# Designing a nanobody against hydantoin racemase

The target is hydantoin racemase from Oceanisphaera: MLILEELTIKHLILINPNGNSDATAAMVEQAQNVLGPNVRVTGKTNTQAPTLLATPADMQLAEQGVLALGLQAAQALTDLEKTGAIIIAAFSDPGLLELRAQVSMPVLGIGESALLEAAALYDRFGIVTITPDADLLASFDDQTQALGLSDQYCGARVTEGDAQLLLASTELLDAALSAAIRESMMDGAQAIILGGGPLSAAAARLQSQFDVPLINPVAAAARAAFKD

The starting nanobody, numbered sequentially like the target, is: DVQLQESGGGLVQAGGSLRLSCAASGSFWSAWLMGWWRQAPGKEREFVARIFFGDIYRLADSVKGRFTISIDSAENTLALQMNRLKPEDTAVYYCFAYSFGSYWGQGTQVTVSS

Predicted structure:
């Protein structure tokens, strides 16, 4: 029983490109909930990067850490003959294509996974985020264009208010997100991606208030990791 | 590196049919996203048909009921069957796929005469 269980268990390695270990633990929990007990989710935090990726130099550290941790994880899975997949857990998918080109198991980005899921299942989709982070906003446009999904993309809506104050209060965050979600629905979105790691728990809290699905990017990547 | 090559375009009278094919290098057709876009003269490139995850199909409203997208296992190609063609279907048709990046074919001309 135990030997058979270990031989059939799949492994998901979630790599957080920034240095925030609490965020890594939260995203691991979310992926684990989606995948259930037959997949073991393990988190890796890029401690060489800041906890917030704000500059081009920060993004270079994120990409370097993703590649280093990803190659280590892929080698460990191969050495132990384990079936596995790797998730890059920042919406801009830093280092994704470079890592994917160098390893034999599936490598998925939460950004690409959310976009592909939204576009596959719904005619129009939008993205809601809490900060006007220029790199994050640019990545939304770049990613949708690179995937050929511009015809289905309604654009991004950013919450009003200071992001740090919003993150300090669940009540303020949920109110600001609800307003931005309604704006995205007015843009024609039939599914709304909550674009950013801190927003993952909000998707579950807010879903009952809206008739359109609120897509958690970590959950989308987890759903895609072992597909076919 | 993936290279996509379209074939099957040409001139056809309104009401006619054409079948476009797209060949790719390698074991490509399990890619997450693949499909067809088109560009008419003076217009922006527009979506025609695509397959997500090998099994979820989407078609533009303007071609529903007339076009079918498929993977041809025997030919190892992505196909677009175009029936009941109209003059407004005249365009360059591009094969697109997402794997290790975004890849576009060179395009094949479809001309539908009235």
């Amino acid at each position: 029983m135990l030997i058979l269980e270990e031989l059939t268990i799949k492994h998901l390695i979630l790599i957080n490109p920034n240095g925030n270990s609490d965020a890594t633990a939260a995203m691991v929990e979310q992926a684990q909930n989606v995948l259930g007990p037959n997949v073991r989710v393990t988190g890796k935090t890029n401690t060489q990067a800041p906890t917030l990726l704000a500059t081009p130099a920060d993004m270079q550290l994120a990409e370097q850490g993703v590649l280093a941790l990803g190659l280590q994880a892929a080698q460990a899975l191969t050495d132990l003959e384990k079936t596995g997949a790797i998730i890059i857990a920042a919406f801009s998918d830093p280092g994704l294509l470079e890592l994917r080109a160098q390893v034999s198991m599936p490598v998925l980005g939460i950004g690409e996974s959310a976009l592909l899921e939204a576009a596959a299942l719904y005619d129009r989709f939008g993205i809601v985020t809490i900060t006007p982070d220029a790199d994050l906003l640019a990545s939304f446009d770049d990613q949708t264009q690179a995937l050929g999904l511009s015809d289905q993309y309604c654009g991004a809506r950013v919450t009003e208010g200071d992001a740090q104050l919003l993150l300090a209060s669940t009540e303020l965050l949920d109110a600001a997100l609800s307003a931005a979600i309604r704006e995205s629905m007015m843009d024609g979105a039939q599914a709304i991606i909550l674009g950013g790691g801190p927003l993952s728990a909000a998707a579950a809290r807010l879903q009952s208030q809206f008739d359109v699905p609120l897509i958690n990017p970590v959950a989308a990547a987890a759903r895609a990791a072992f597909k076919d | 590196d993936v290279q996509l090559q379209e074939s099957g375009g040409g001139l056809v009278q309104a009401g006619g049919s054409l079948r476009l094919s797209c060949a790719a290098s390698g074991s490509f057709w399990s890619a997450w996203l693949m499909g067809w876009w088109r560009q008419a003269p003076g217009k922006e490139r527009e979506f025609v048909a695509r397959i997500f995850f090998g099994d979820i199909y989407r078609l533009a409203d303007s071609v529903k009921g007339r076009f079918t997208i498929s993977i041809d296992s025997a030919e190892n190609t992505l196909a677009l069957q175009m029936n009941r063609l109209k003059p407004e279907d005249t365009a360059v048709y591009y094969c697109f796929a997402y794997s290790f990046g975004s890849y576009w074919g060179q395009g094949t001309q479809v001309t539908v005469s009235s």

Every structure and binding outcome here comes from prediction, and none has been measured.

Round 1. Q: With the starting nanobody as the template, what does F53W in CDR2 do? A: It is predicted to strengthen binding. Phe53 rests against the target's Leu116 and Lys227, and tryptophan keeps both while also reaching Ala120. The larger ring probably covers this patch more fully. Elsewhere, binder Arg50 picks up target Leu149, while binder Trp32 lets go of target Leu116. This variant becomes the template.

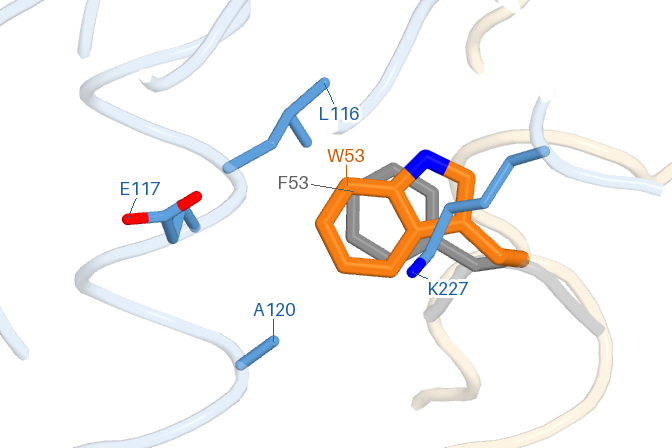
F53W beside target Leu116, Glu117, Ala120 and Lys227, with the old side chain gray, the new one orange and target residues blue. The close-ups each come from a single predicted structure, whose polar contacts are dashed; the text counts only contacts that most of the models share.

Round 2. Q: How does L33K/R58I, spanning CDR1 and CDR2, compare with the template? A: Predicted binding is greatly reduced. In the template, Leu33 touches target Leu116, while Arg58 forms a salt bridge with target Asp123 and a hydrogen bond to the backbone of target Ala120. The variant cannot be placed reliably, so its contacts are unknown. A charge beside a leucine, the loss of the arginine, or both could be responsible.

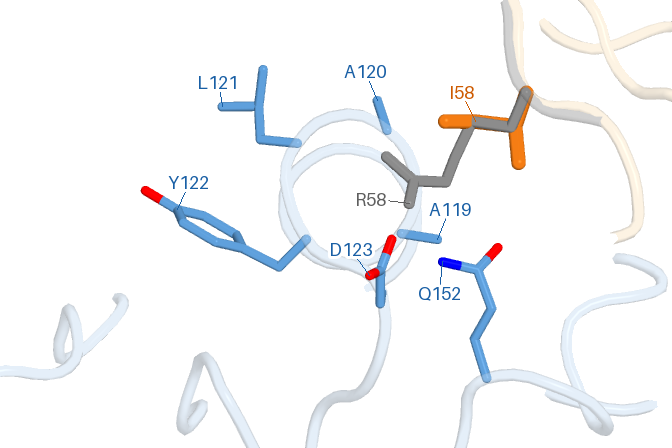
R58I, laid onto the template's pose, near target Ala120, Tyr122 and Asp123.

Round 3. Q: What follows from R50T/W53I, both in CDR2? A: The pair is predicted to destabilize the complex severely, and no dependable binding geometry emerges. The template's Arg50 pairs with target Asp151 and hydrogen bonds to target Gln152 and the Gly148 backbone. Threonine is neutral and probably too short to do the same, while isoleucine offers less surface than Trp53. The two effects cannot be separated, and the template stays.

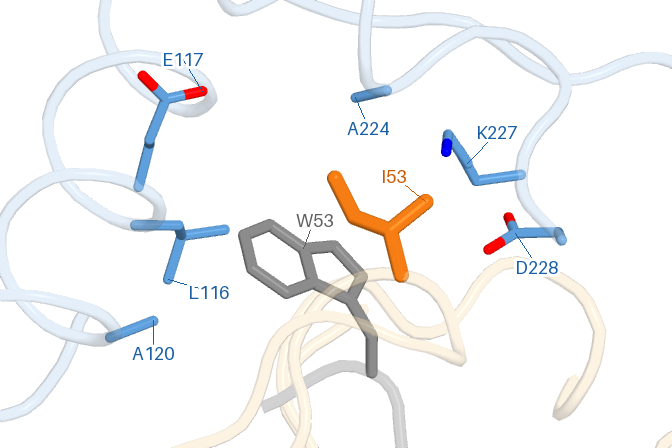
W53I with target Leu116, Glu117, Ala120 and Lys227.

Round 4. Q: Where does W32D/F52I/W53F, which alters three aromatic residues in CDR1 and CDR2, rank? A: It ranks far lower. In the template, Trp32 lies against target Arg100, Leu108 and Glu112, and Phe52 covers target Leu116, Ala119, Ala120 and Leu149. W53F also undoes round 1. Giving up so much ring surface at once may be the cause, but the variant's placement is too uncertain to tell.

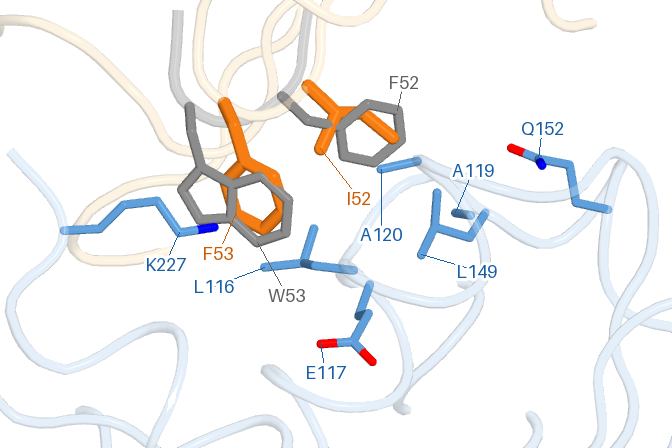
F52I and W53F near target Leu116, Ala119, Ala120, Leu149 and Lys227.

Round 5. Q: What is the effect of W29L/L33V/F100Y, in CDR1 and CDR3? A: The set is expected to enhance affinity. Binder position 29 has no stable contact before or after. Val33 only grazes target Leu116 and Leu147, and Tyr100 leans on target Arg100 as Phe100 did. Binder Trp32 regains target Leu116, while binder Arg58 loses its packing against target Ala120. These small shifts do not single out a cause, and all three substitutions enter the template.

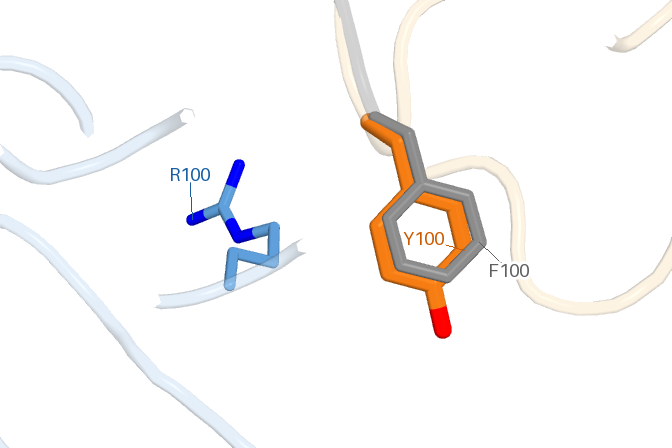
The binder's F100Y next to the target's Arg100.

Round 6. Q: How does the complex respond to F52I/Y57K in CDR2? A: Predicted binding is improved. Ile52 keeps target Ala119 and Ala120 but gives up Leu116 and Leu149, and binder position 57 makes no lasting contact either way. Binder Trp53 now reaches target Glu117, and binder Arg58 adds a salt bridge to target Asp151 and packing against Gln152. The pair may let these neighbours settle closer, and both substitutions are carried forward. F52I also appears in round 4, so belonging to a losing set does not rule a substitution out.

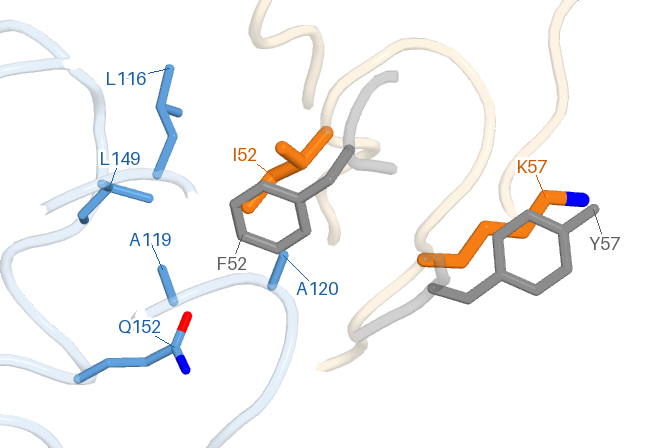
F52I and Y57K with target Leu116, Ala119, Ala120, Leu149 and Gln152.

Round 7. Q: What happens with I52L/G101W, in CDR2 and CDR3? A: It is predicted to weaken binding sharply. Leu52 touches the same two target alanines as Ile52, and Trp101 presses on target Leu97, which Gly101 only brushed. A backbone hydrogen bond to target Arg100 passes from binder Ser99 to Tyr100, and binder Trp53 loses target Glu117. These contacts hardly explain so large a drop, though replacing a flexible glycine may strain CDR3.

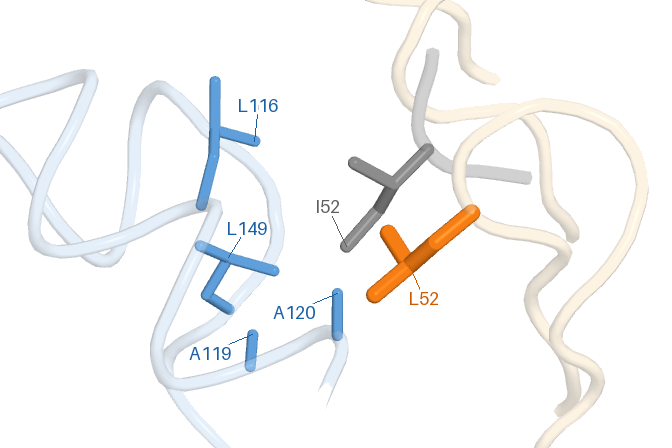
I52L among target Leu116, Ala119, Ala120 and Leu149.

Round 8. Q: How does V33I/R50Y/Y98K, one substitution in each CDR, fare? A: It ranks far below the template and yields no trustworthy pose. The template's Tyr98 hydrogen bonds to target Glu112 and lies on target Leu147. Lysine could in principle pair with the glutamate, but it has no ring to offer the leucine. R50Y also removes a charged partner of target Asp151, and V33I enlarges a lightly engaged residue. Any of these may contribute.

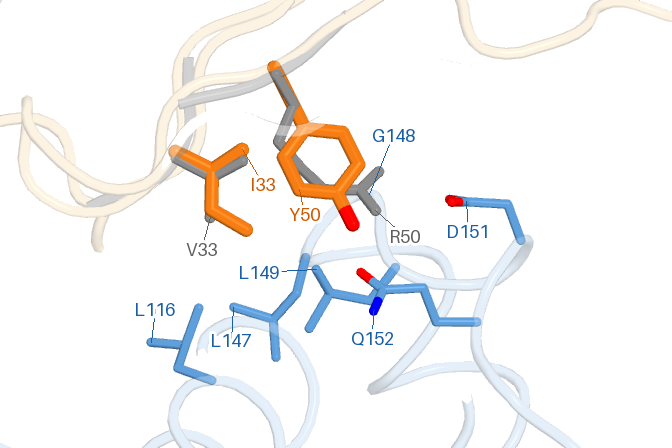
R50Y and V33I, laid onto the template's pose, near target Leu116, Leu147, Asp151 and Gln152.

Round 9. Q: What does F96K, at the base of CDR3, do by itself? A: It is expected to reduce affinity greatly. Phe96 sits on target Leu147 and Gly148. Lysine keeps Gly148 and adds a hydrogen bond to the backbone of target Ala146, but loses Leu147. The likely lesson is that one new hydrogen bond does not repay lost hydrophobic packing and a charge placed on a nonpolar patch.

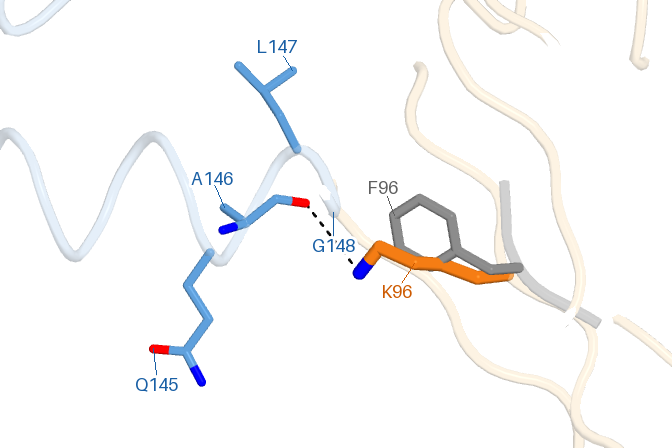
F96K beside target Gln145, Ala146, Leu147 and Gly148.

Round 10. Q: What comes of V33N/R58N/Y98W/S99Y, spread over all three CDRs? A: Predicted binding falls steeply, and the model finds no convincing complex. The template's Arg58 bridges target Asp123 and Asp151, which neutral asparagine cannot do by charge. Y98W removes the hydroxyl available to target Glu112. V33N puts a polar group near two target leucines, and S99Y adds bulk where the binder's backbone bonds to target Arg100. The share of each is unknown.

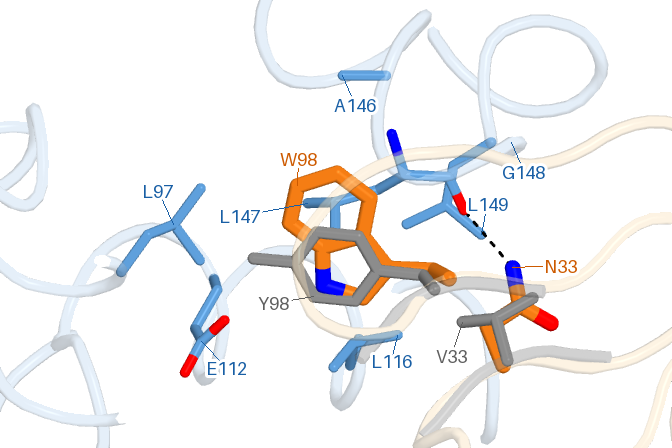
Y98W and V33N with target Glu112, Leu116 and Leu147.

Round 11. Q: What do two aromatic substitutions in CDR2, R50Y/I56F, bring? A: They are predicted to destabilize the complex strongly. Tyr50 still touches target Leu149 and hydrogen bonds to Asp151 and Gln152, but the salt bridge and the bond to the target's Gly148 backbone are gone. Phe56 keeps the contact Ile56 had with target Ala120 and adds Leu121. Losing the arginine is the more apparent explanation, although neither substitution is tested alone.

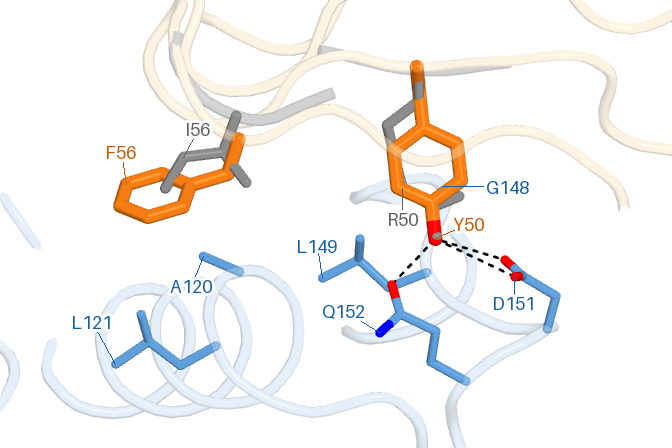
R50Y and I56F near target Ala120, Leu121, Gly148, Asp151 and Gln152.

Round 12. Q: Where does W32F/F96G/Y98R/S99T, in CDR1 and CDR3, leave the design? A: It ranks much lower, with no reliable placement on the target. The template's Phe96 and Tyr98 both cover target Leu147, so removing both rings plausibly leaves that leucine exposed. The set also shrinks Trp32, which meets target Leu108, Glu112 and Leu116, and adds a branch at Ser99, so the cause may be shared.

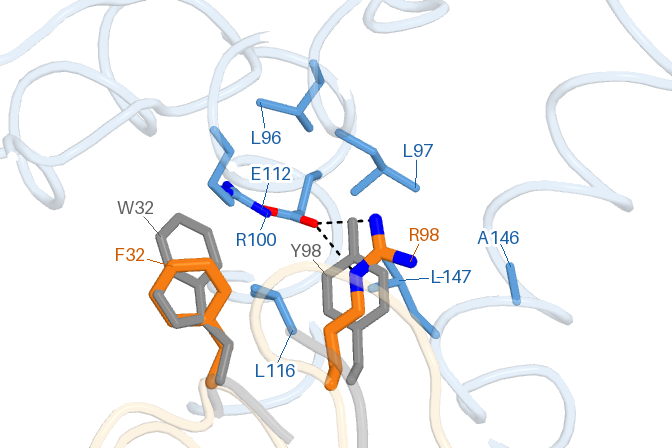
Y98R and W32F with target Arg100, Glu112, Leu116 and Leu147.

Round 13. Q: How does V33A/Y100L/S102V, also in CDR1 and CDR3, turn out? A: Expected affinity is greatly reduced. In the template, Tyr100 lies against target Arg100 and Ala101, and Ser102 hydrogen bonds to the backbone of target Ala146. Leucine lacks the flat ring, valine lacks the hydroxyl, and alanine shortens a side chain that is already barely in reach. These are only possible reasons, since the variant's position is unresolved.

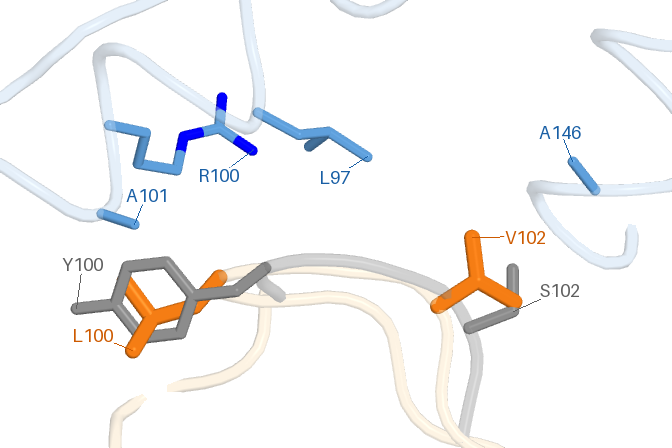
Y100L and S102V near target Leu97, Arg100, Ala101 and Ala146.

Round 14. Q: What results from F28I/A31F/W32D/M34I, all in CDR1? A: The set is predicted to stabilize the complex. Binder positions 28, 31 and 34 have no persistent target contact in either form. Asp32 keeps target Leu116 but loses the packing Trp32 had with Leu108 and Glu112, and it puts a negative charge near that glutamate. The contacts do not explain the gain. A change in loop shape is possible, but no single substitution can take the credit. All four are kept.

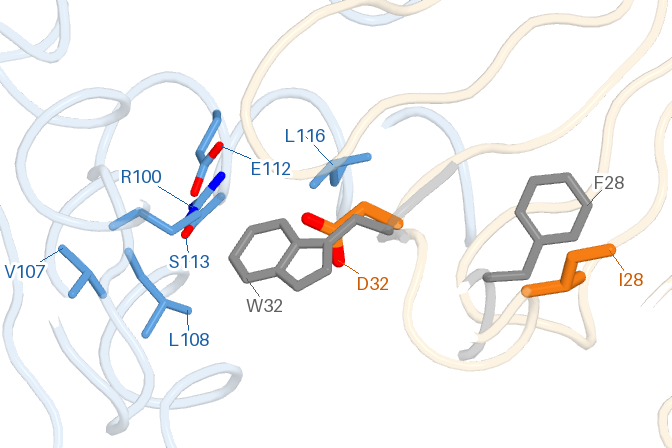
W32D and F28I with target Arg100, Leu108, Glu112 and Leu116.

The best design is the product of round 14, carrying F28I/W29L/A31F/W32D/L33V/M34I/F52I/F53W/Y57K/F100Y. It ranks far higher than the starting nanobody, and its interface is predicted with confidence.

Its sequence is: DVQLQESGGGLVQAGGSLRLSCAASGSILSFDVIGWWRQAPGKEREFVARIIWGDIKRLADSVKGRFTISIDSAENTLALQMNRLKPEDTAVYYCFAYSYGSYWGQGTQVTVSS

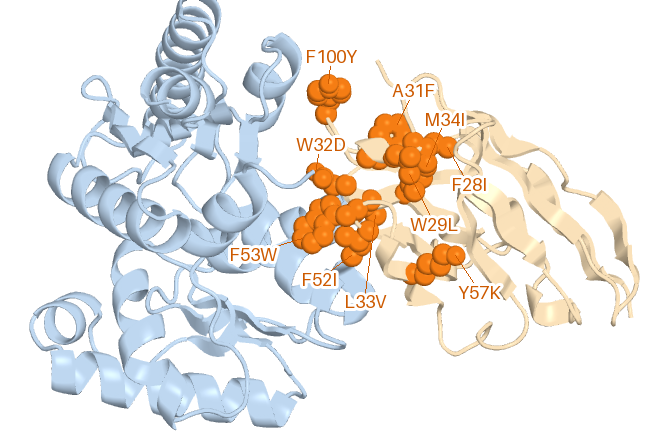
The final complex, with the target pale blue, the binder pale orange and side chains that differ from the start as orange spheres.

Against this target, the predictions favor arginines at binder positions 50 and 58, facing target Asp151 and Asp123. Beside them they favor a nonpolar cluster of Ile52, Trp53 and Ile56 around target Ala120, with tryptophan preferred over phenylalanine at 53. In CDR3, the favored pattern has Phe96 and Tyr98 over target Leu147, an aromatic ring at position 100 against target Arg100, and hydrogen bonds from Tyr98, Ser102 and the Ser99 backbone. Framework residues Trp37 and Phe47 touch target Gly148 and Asp151 respectively, but are never varied.

The binder's CDR1 appears more tolerant, accepting six substitutions. The clearest thing to avoid is lysine in place of Phe96. The predictions also disfavor every variant that replaces the binder's Arg50, Arg58 or Tyr98, and the one that enlarges Gly101, although those results all come from combined substitutions.